# A nanobody against a Sphingomonadales acylphosphatase

The surface this nanobody covers is a strand near the start of an acylphosphatase from Sphingomonadales, together with a loop from near the end of the chain.

Target: MSKSSNPPTTFERCERLTVRGRVQGVGYRAWTVRAAKEAGVSGWVRNMEDGTVQALLCGTAHAVEALAERMRAGPPAAGVSGLDRAATDELCVAGFEQRPTASR

Starting binder: QVQLVESGGGLVQPGGSLRLSCAASGSDFIILIMGWYRQAPGEQRESVASMTRSGETDYADSVKGRFTISRDNAKNTVALQMNSLKPEDTAVYYCHAYVRLRGRYALYWGQGTQVTVSS

A model of the two together, with the target as the first chain:
Amino acid sequence: MSKSSNPPTTFERCERLTVRGRVQGVGYRAWTVRAAKEAGVSGWVRNMEDGTVQALLCGTAHAVEALAERMRAGPPAAGVSGLDRAATDELCVAGFEQRPTASR
Amino acid sequence: QVQLVESGGGLVQPGGSLRLSCAASGSDFIILIMGWYRQAPGEQRESVASMTRSGETDYADSVKGRFTISRDNAKNTVALQMNSLKPEDTAVYYCHAYVRLRGRYALYWGQGTQVTVSS
């Protein structure tokens, strides 16, 4: 059996996002997981103990930008008051997951 | 492109030790993070240990105090010293490298090396 080389997972852009406002308890993370999968974006999303939501978005520049813009609105119940974006060298693996709540 | 070659797996008794090694080869890349994931049959692949370019380490809770990741930047090699091995450490261990290459991020995986802990 030939083992095809495993092509690497590649990302043109990786960004860390911090989302502020009424963003916990409103379905934001589950919504984000669905939106990321639709956009072909890899990474994760989690609540923070300070009330914010953090995410890692990795993908093409177009997909990351499009998802970030959708996240400014969020699901219907959310009230996003701010969204910060920063480039990151942080490890990103294929797929998009919800992670446990974190303190920092 | 980048190729990763693991070595050092094998069969060991509970309480024993193994040392895994992984060498990255290729051109035109900068290694940002190297480390290991593992996968037991029927399980999801899970992170074991990783090390950033600056030397920061991260370990799964299940291996802290027993496994130690180290590296040789001159040779693009990372090693995992696995002590006090338990049957639940049985898995295929995959080396990974997260690199900067031609303005992109790329995650490469090795082919895996089997570690079996059994009497």

The site spans target Pro8 to Cys14 and Thr88 to Val93, mixing hydrophobic and acidic side chains. Binder residues are numbered sequentially, not by an antibody scheme. All structures and outcomes here come from computation, not experiment. Each mutant is compared with the baseline, the best design so far.

## I31V

Binder Ile31, in CDR1, makes no steady target contact. Were the binder to carry I31V, how would it fare?

Result: Likely better than the baseline. Valine makes no steady contact either, so the interface does not explain the gain. I31V is carried forward.

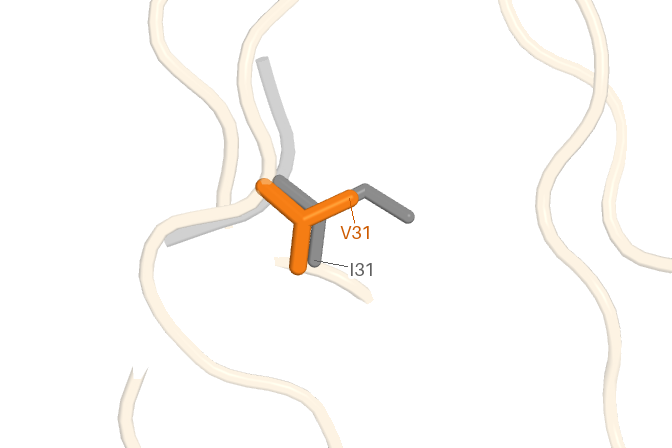
I31V, with no target residue close enough to draw; close-ups show old side chains gray, new ones orange and target residues blue. Throughout, dashed lines are the polar contacts of just the one model drawn; only those that persist from model to model count as bonds in the text.

## I33N

Binder Ile33, in CDR1, rests against target Glu90 and Leu91. After I33N, how well does the binder bind?

Result: Probably far less well. No reliable bound structure emerges. A polar amide offers Leu91 less hydrophobic surface, which may matter in this particular sequence. The baseline stays.

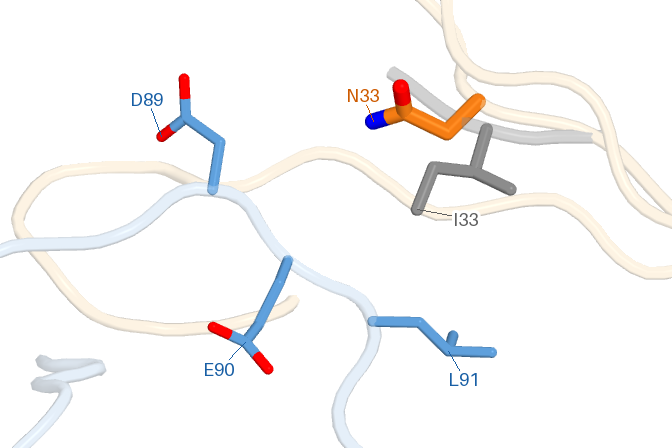
I33N, overlaid on the baseline pose, with target Asp89, Glu90 and Leu91.

## D28T

Binder Asp28, in CDR1, has no lasting contact with the target. What is the binding outcome of D28T?

Result: Predicted binding is greatly impaired, and the replacement is dropped. Threonine removes a negative charge but also stays off the target, so contacts leave the loss unexplained.

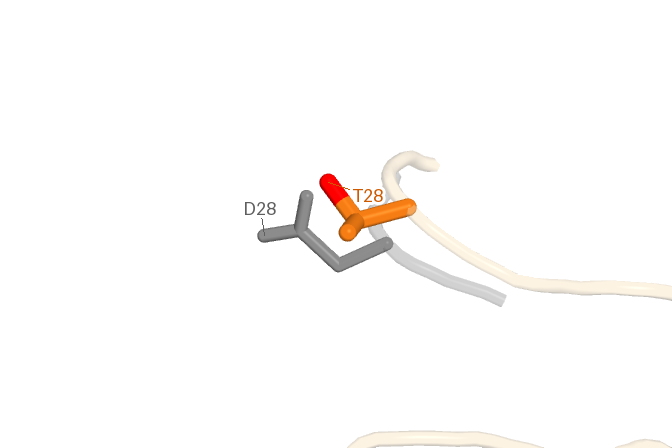
D28T, with no target residue near enough to draw.

## I33N/T52S/R104I

Binder Ile33 touches target Glu90 and Leu91, Thr52 in CDR2 has no steady partner, and Arg104 in CDR3 lies against target Glu12. How would I33N/T52S/R104I fare?

Result: Likely far worse than the baseline, with no dependable pose. Isoleucine removes a positive charge beside Glu12, but I33N alone already does this badly, so the other replacements cannot be judged. None is kept.

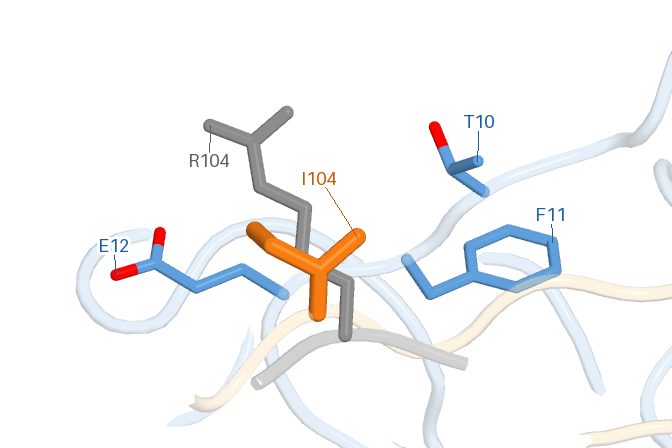
R104I with target Thr10, Phe11 and Glu12.

## L107Y

Binder Leu107, in CDR3, hydrogen-bonds backbone to backbone with target Thr9, while its side chain meets Leu91 and Val93. After L107Y, how well does the binder bind?

Result: Probably much less well. The complex cannot be modelled with confidence. Tyrosine may be too bulky for the space beside Val93, and leucine stays.

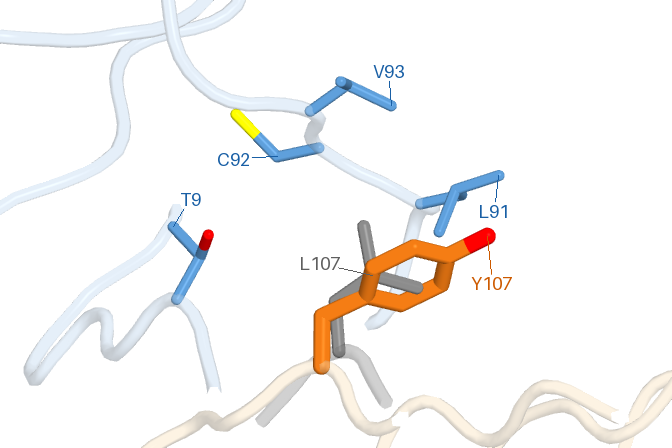
L107Y with target Thr9, Leu91, Cys92 and Val93.

## I33N/T52S

Binder Ile33 sits against target Glu90 and Leu91, whereas Thr52 lacks a steady contact. What is the outcome of I33N/T52S?

Result: Binding is predicted to be severely impaired, with no settled pose. This resembles I33N alone, so shortening residue 52 apparently offers no rescue. The baseline is unchanged.

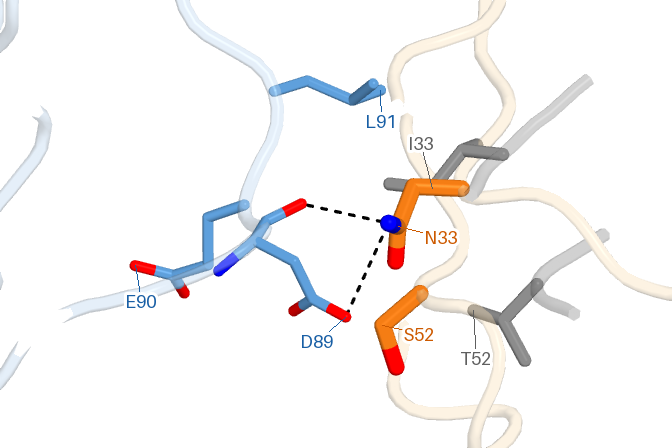
I33N/T52S with target Asp89, Glu90 and Leu91.

## Y98L

Binder Tyr98, in CDR3, contacts target Phe11, Glu90 and Leu91, bridging strand and loop. Were the binder to carry Y98L, how would it fare?

Result: Likely far worse, with no trustworthy placement on the target. Leucine is hydrophobic but lacks tyrosine's reach, ring and hydroxyl, and may be unable to span the site. Tyrosine stays.

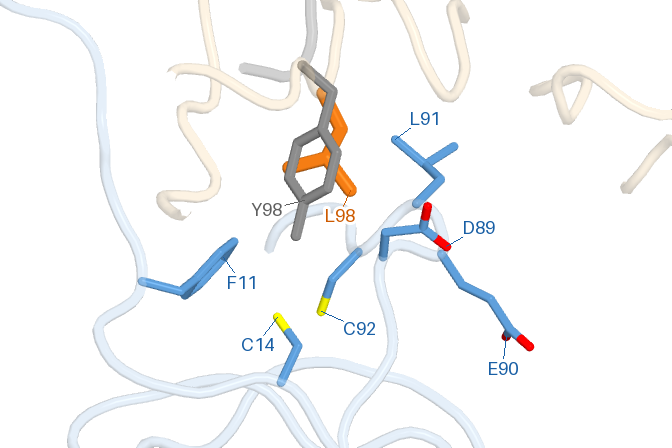
Y98L with target Phe11, Cys14 and Asp89 through Cys92.

## L107V

Binder Leu107 pairs with the backbone of target Thr9 and nestles against Leu91 and Val93. After L107V, how well does the binder bind?

Result: Probably far less well, so leucine is retained. Valine keeps the backbone bond but loses Leu91 and Val93. Binder Ile33 also loses target Glu90, and binder Tyr98 loses Phe11. The shorter side chain seems unable to reach the loop, loosening the surrounding fit.

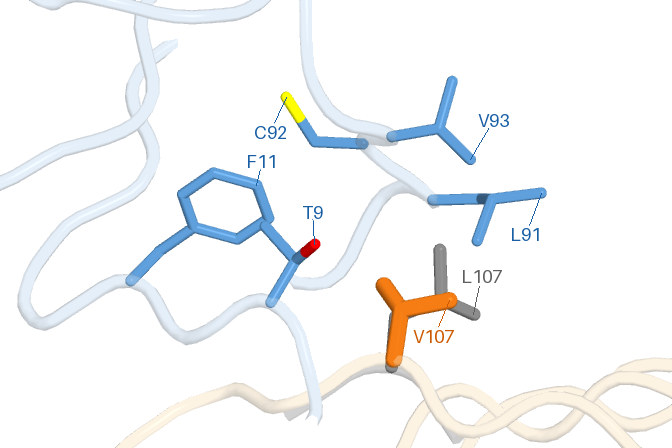
L107V with target Thr9, Phe11, Leu91, Cys92 and Val93.

## R104Y/Y105R/L107I

In CDR3, binder Arg104 touches target Glu12, and Leu107 meets Thr9, Leu91 and Val93. Binder Tyr105 pairs backbones with target Phe11, lies against Phe11, Cys14 and Asp89, and hydrogen-bonds to Asp89 and the Thr88 backbone. What is the outcome of R104Y/Y105R/L107I?

Result: Predicted binding is heavily impaired, and no reliable pose is found. Losing the well-connected Tyr105 ring is a plausible cause, though this mutant cannot isolate it. All are discarded.

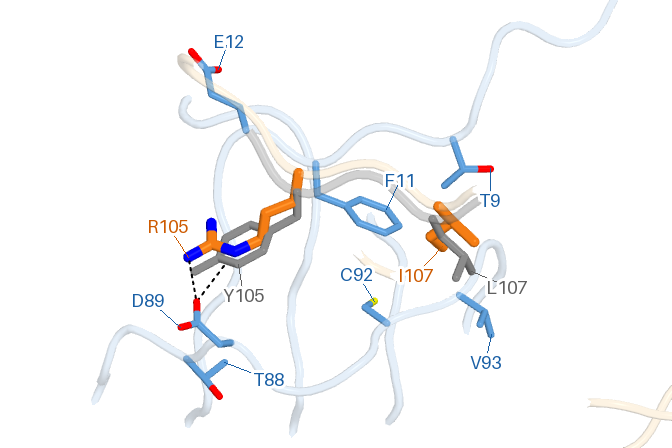
Y105R/L107I with target residues including Thr9, Phe11, Thr88, Asp89 and Val93.

## D28T/I33N

Binder Asp28 has no steady partner, and Ile33 touches target Glu90 and Leu91. Were the binder to carry D28T/I33N, how would it fare?

Result: Likely better than the baseline, although each replacement alone is predicted to be far worse. Thr28 stays off the target, Asn33 keeps only Leu91, and binder Leu107 loses its own Leu91 contact. These contacts do not explain the gain; the two CDR1 replacements may act together on the loop's shape. Both are carried forward.

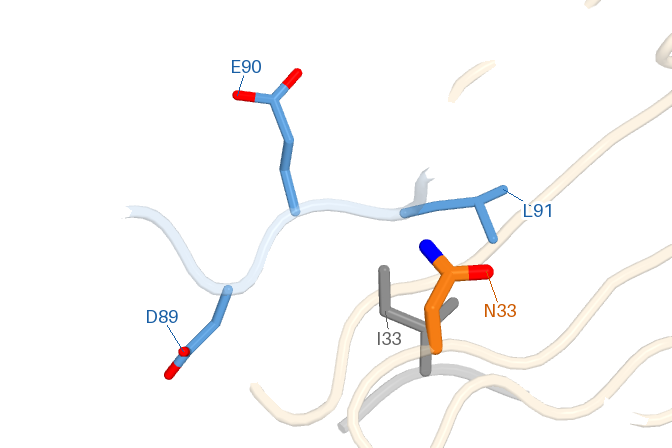
I33N with target Asp89, Glu90 and Leu91.

## T52S

Binder Thr52, in CDR2, makes no persistent target contact. After T52S, how well does the binder bind?

Result: Probably about as well as before. Serine has no steady partner either, so the lost methyl group seems to matter little. The baseline keeps threonine.

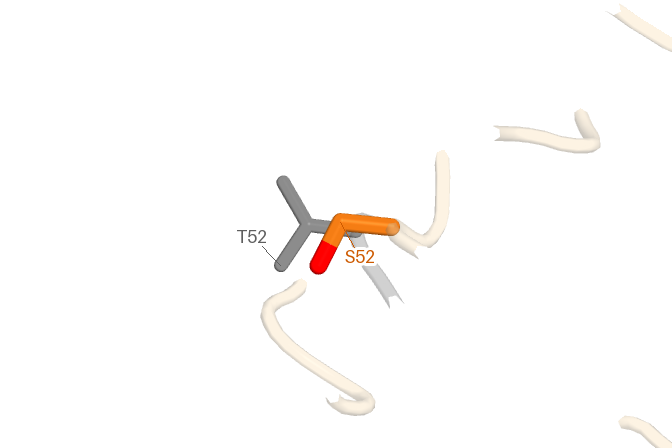
T52S, with no target residue within drawing range.

## T28S/T52S/R104K

Binder Thr28 and Thr52 lack steady contacts, while Arg104 rests on target Glu12. What is the outcome of T28S/T52S/R104K?

Result: Predicted binding is improved, and this mutant becomes the baseline. Neither serine engages the target. Lys104 keeps a positive charge near Glu12 but only grazes it and Phe11, so contacts do not account for the gain. T52S alone makes little difference, yet credit cannot go to any single replacement.

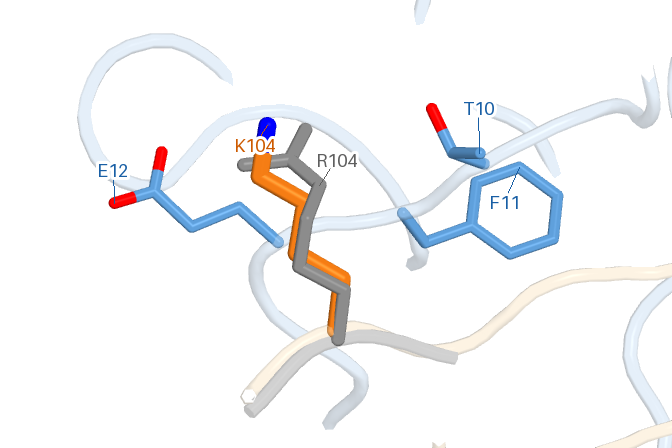
R104K with target Thr10, Phe11 and Glu12.

## N33S/Y105I/L107P

Binder Asn33 touches target Leu91, Tyr105 engages Phe11, Cys14, Thr88 and Asp89, and Leu107 meets Thr9 and Val93. How would N33S/Y105I/L107P fare?

Result: Likely far worse than the baseline, with no credible complex. Isoleucine lacks tyrosine's ring and hydroxyl, and proline has no backbone NH for strand pairing. Either could contribute, as could the shorter Ser33. None is adopted.

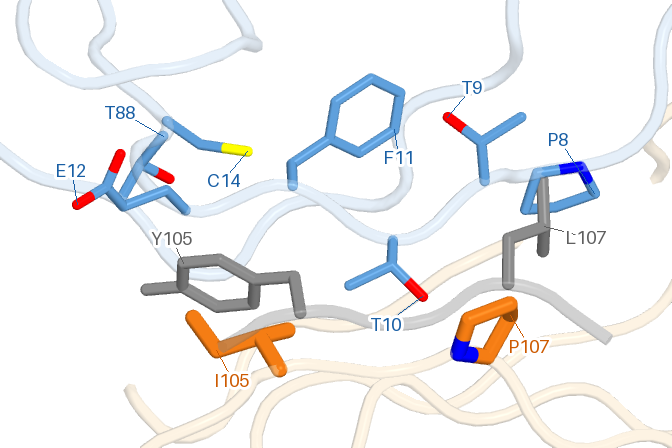
Y105I/L107P with target Pro8 through Glu12, Cys14 and Thr88.

## S28T/Y98N

Binder Ser28 has no steady contact, while Tyr98 lies across target Phe11, Glu90 and Leu91. After S28T/Y98N, how well does the binder bind?

Result: Probably much less well, and the pose is uncertain. Thr28 is tolerated in an earlier baseline, so suspicion falls on the small, polar Asn98, though it is not tested alone. The baseline stands.

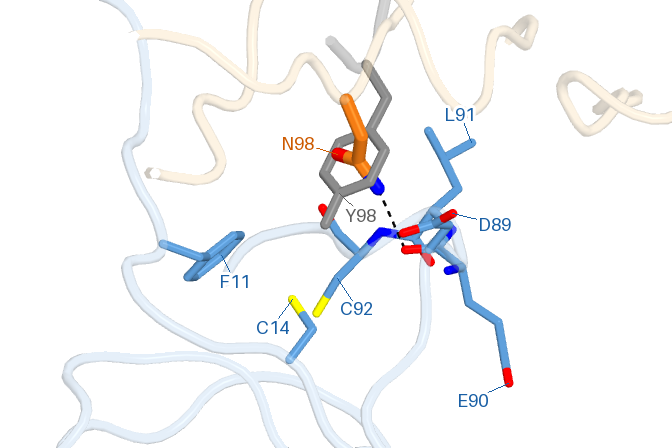
Y98N with target Phe11, Cys14 and Asp89 through Cys92.

## N33T/L107D/Y108T

Binder Asn33 contacts target Leu91, Leu107 meets Thr9 and Val93, and Tyr108 in CDR3 lies against Pro8. What is the outcome of N33T/L107D/Y108T?

Result: Predicted binding is greatly impaired, with no dependable pose. Aspartate brings a charge toward hydrophobic Val93, and threonine offers Pro8 no ring to stack on. The effects cannot be separated, and all are dropped.

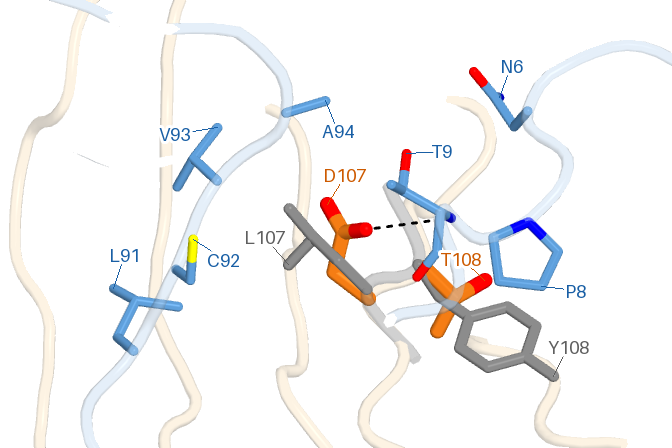
L107D/Y108T with target residues including Pro8, Thr9, Leu91 and Val93.

## Y98E

Binder Tyr98 spans target Phe11, Glu90 and Leu91. Were the binder to carry Y98E, how would it fare?

Result: Likely far worse, without a reliable bound structure. Glutamate gives up the aromatic surface and would place a negative charge near target Asp89 and Glu90, both plausible costs. Tyrosine remains.

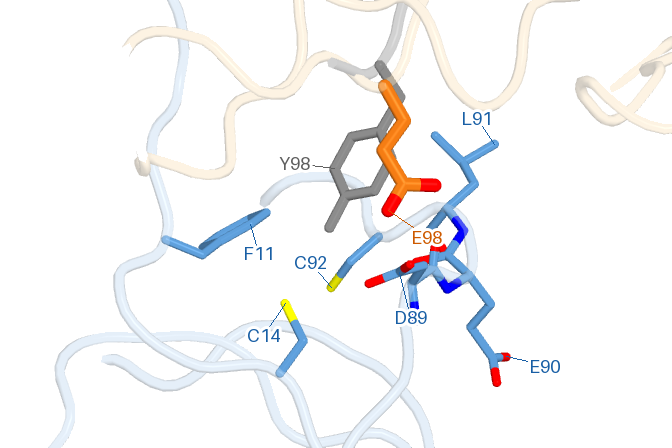
Y98E, overlaid on the baseline pose, with target Phe11, Cys14 and Asp89 through Cys92.

## V31S/Y98F/A106V

Binder Val31 has no steady partner, Tyr98 contacts target Phe11, Glu90 and Leu91, and Ala106 in CDR3 just brushes Pro8, Thr9 and Thr10. After V31S/Y98F/A106V, how well does the binder bind?

Result: Probably far less well, and no convincing pose appears. Phenylalanine keeps the ring, so the missing hydroxyl may matter, but a polar residue 31 or a branched residue 106 could equally be responsible. None is kept.

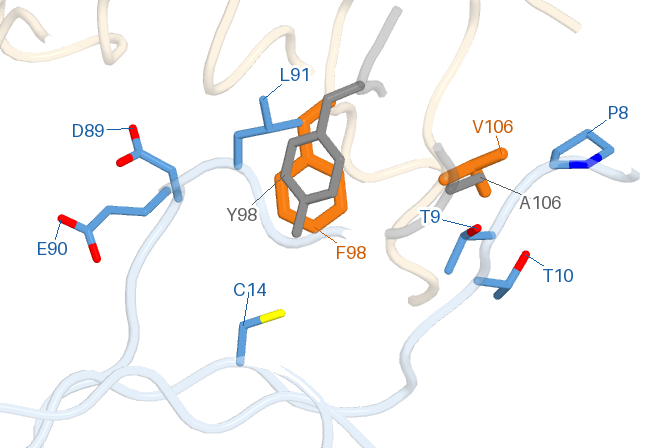
Y98F/A106V with target Pro8 through Thr10, Cys14 and Asp89 through Leu91.

## A106H

Binder Ala106 only skims target Pro8, Thr9 and Thr10. What is the outcome of A106H?

Result: Predicted binding is essentially unchanged, so alanine stays. Histidine lies against Pro8 and Thr10 and hydrogen-bonds to Thr10, while binder Lys104 also gains contact with Thr10. The new interactions may only repay the cost of stripping water from these polar groups.

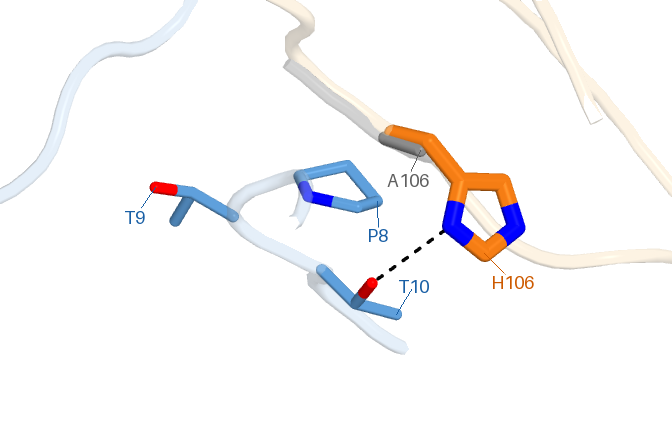
A106H with target Pro8, Thr9 and Thr10.

## The final design

The best design is the T28S/T52S/R104K mutant, which differs from the start by D28S/I31V/I33N/T52S/R104K. It is predicted to bind far better than the starting nanobody, with a confidently modelled interface.

Final binder: QVQLVESGGGLVQPGGSLRLSCAASGSSFIVLNMGWYRQAPGEQRESVASMSRSGETDYADSVKGRFTISRDNAKNTVALQMNSLKPEDTAVYYCHAYVRLRGKYALYWGQGTQVTVSS

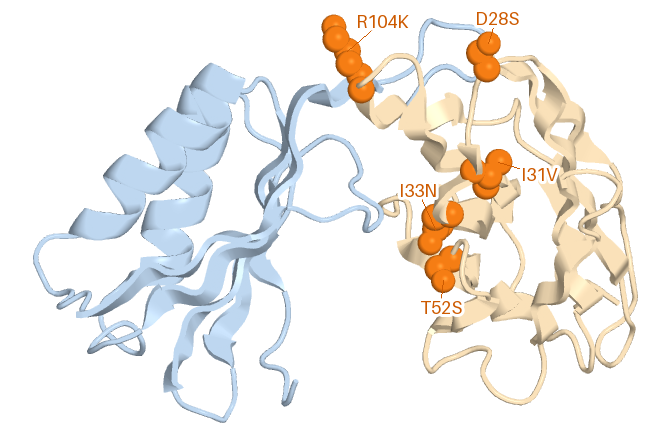
The final complex, with the target pale blue, the binder pale orange and side chains that differ from the start as orange spheres.

## What does this target want from a binder?

The predictions favor a CDR3 that pairs with the target strand, through the backbones of binder residues 105 and 107 at Phe11 and Thr9, while large side chains reach across to the loop.

They favor tyrosine at 98, bridging target Phe11, Glu90 and Leu91, and leucine at 107, reaching Val93. Leucine or glutamate at 98, and valine or tyrosine at 107, each bring a large predicted loss and are best avoided. Tyr105, with its ring and its hydrogen bonds to target Thr88 and Asp89, and Tyr108, against Pro8, also look worth keeping, though neither is replaced alone.

Around this core, binder Leu32 covers target Asp89, and binder Asn33 and His96 meet Leu91. Lysine at 104 belongs to the best combination, while 52 tolerates serine and 106 tolerates histidine. In CDR1, the predictions favor Val31 and, alongside Asn33, a small neutral residue at 28. Those last two positions are best judged together, since their combined effect reverses their separate ones.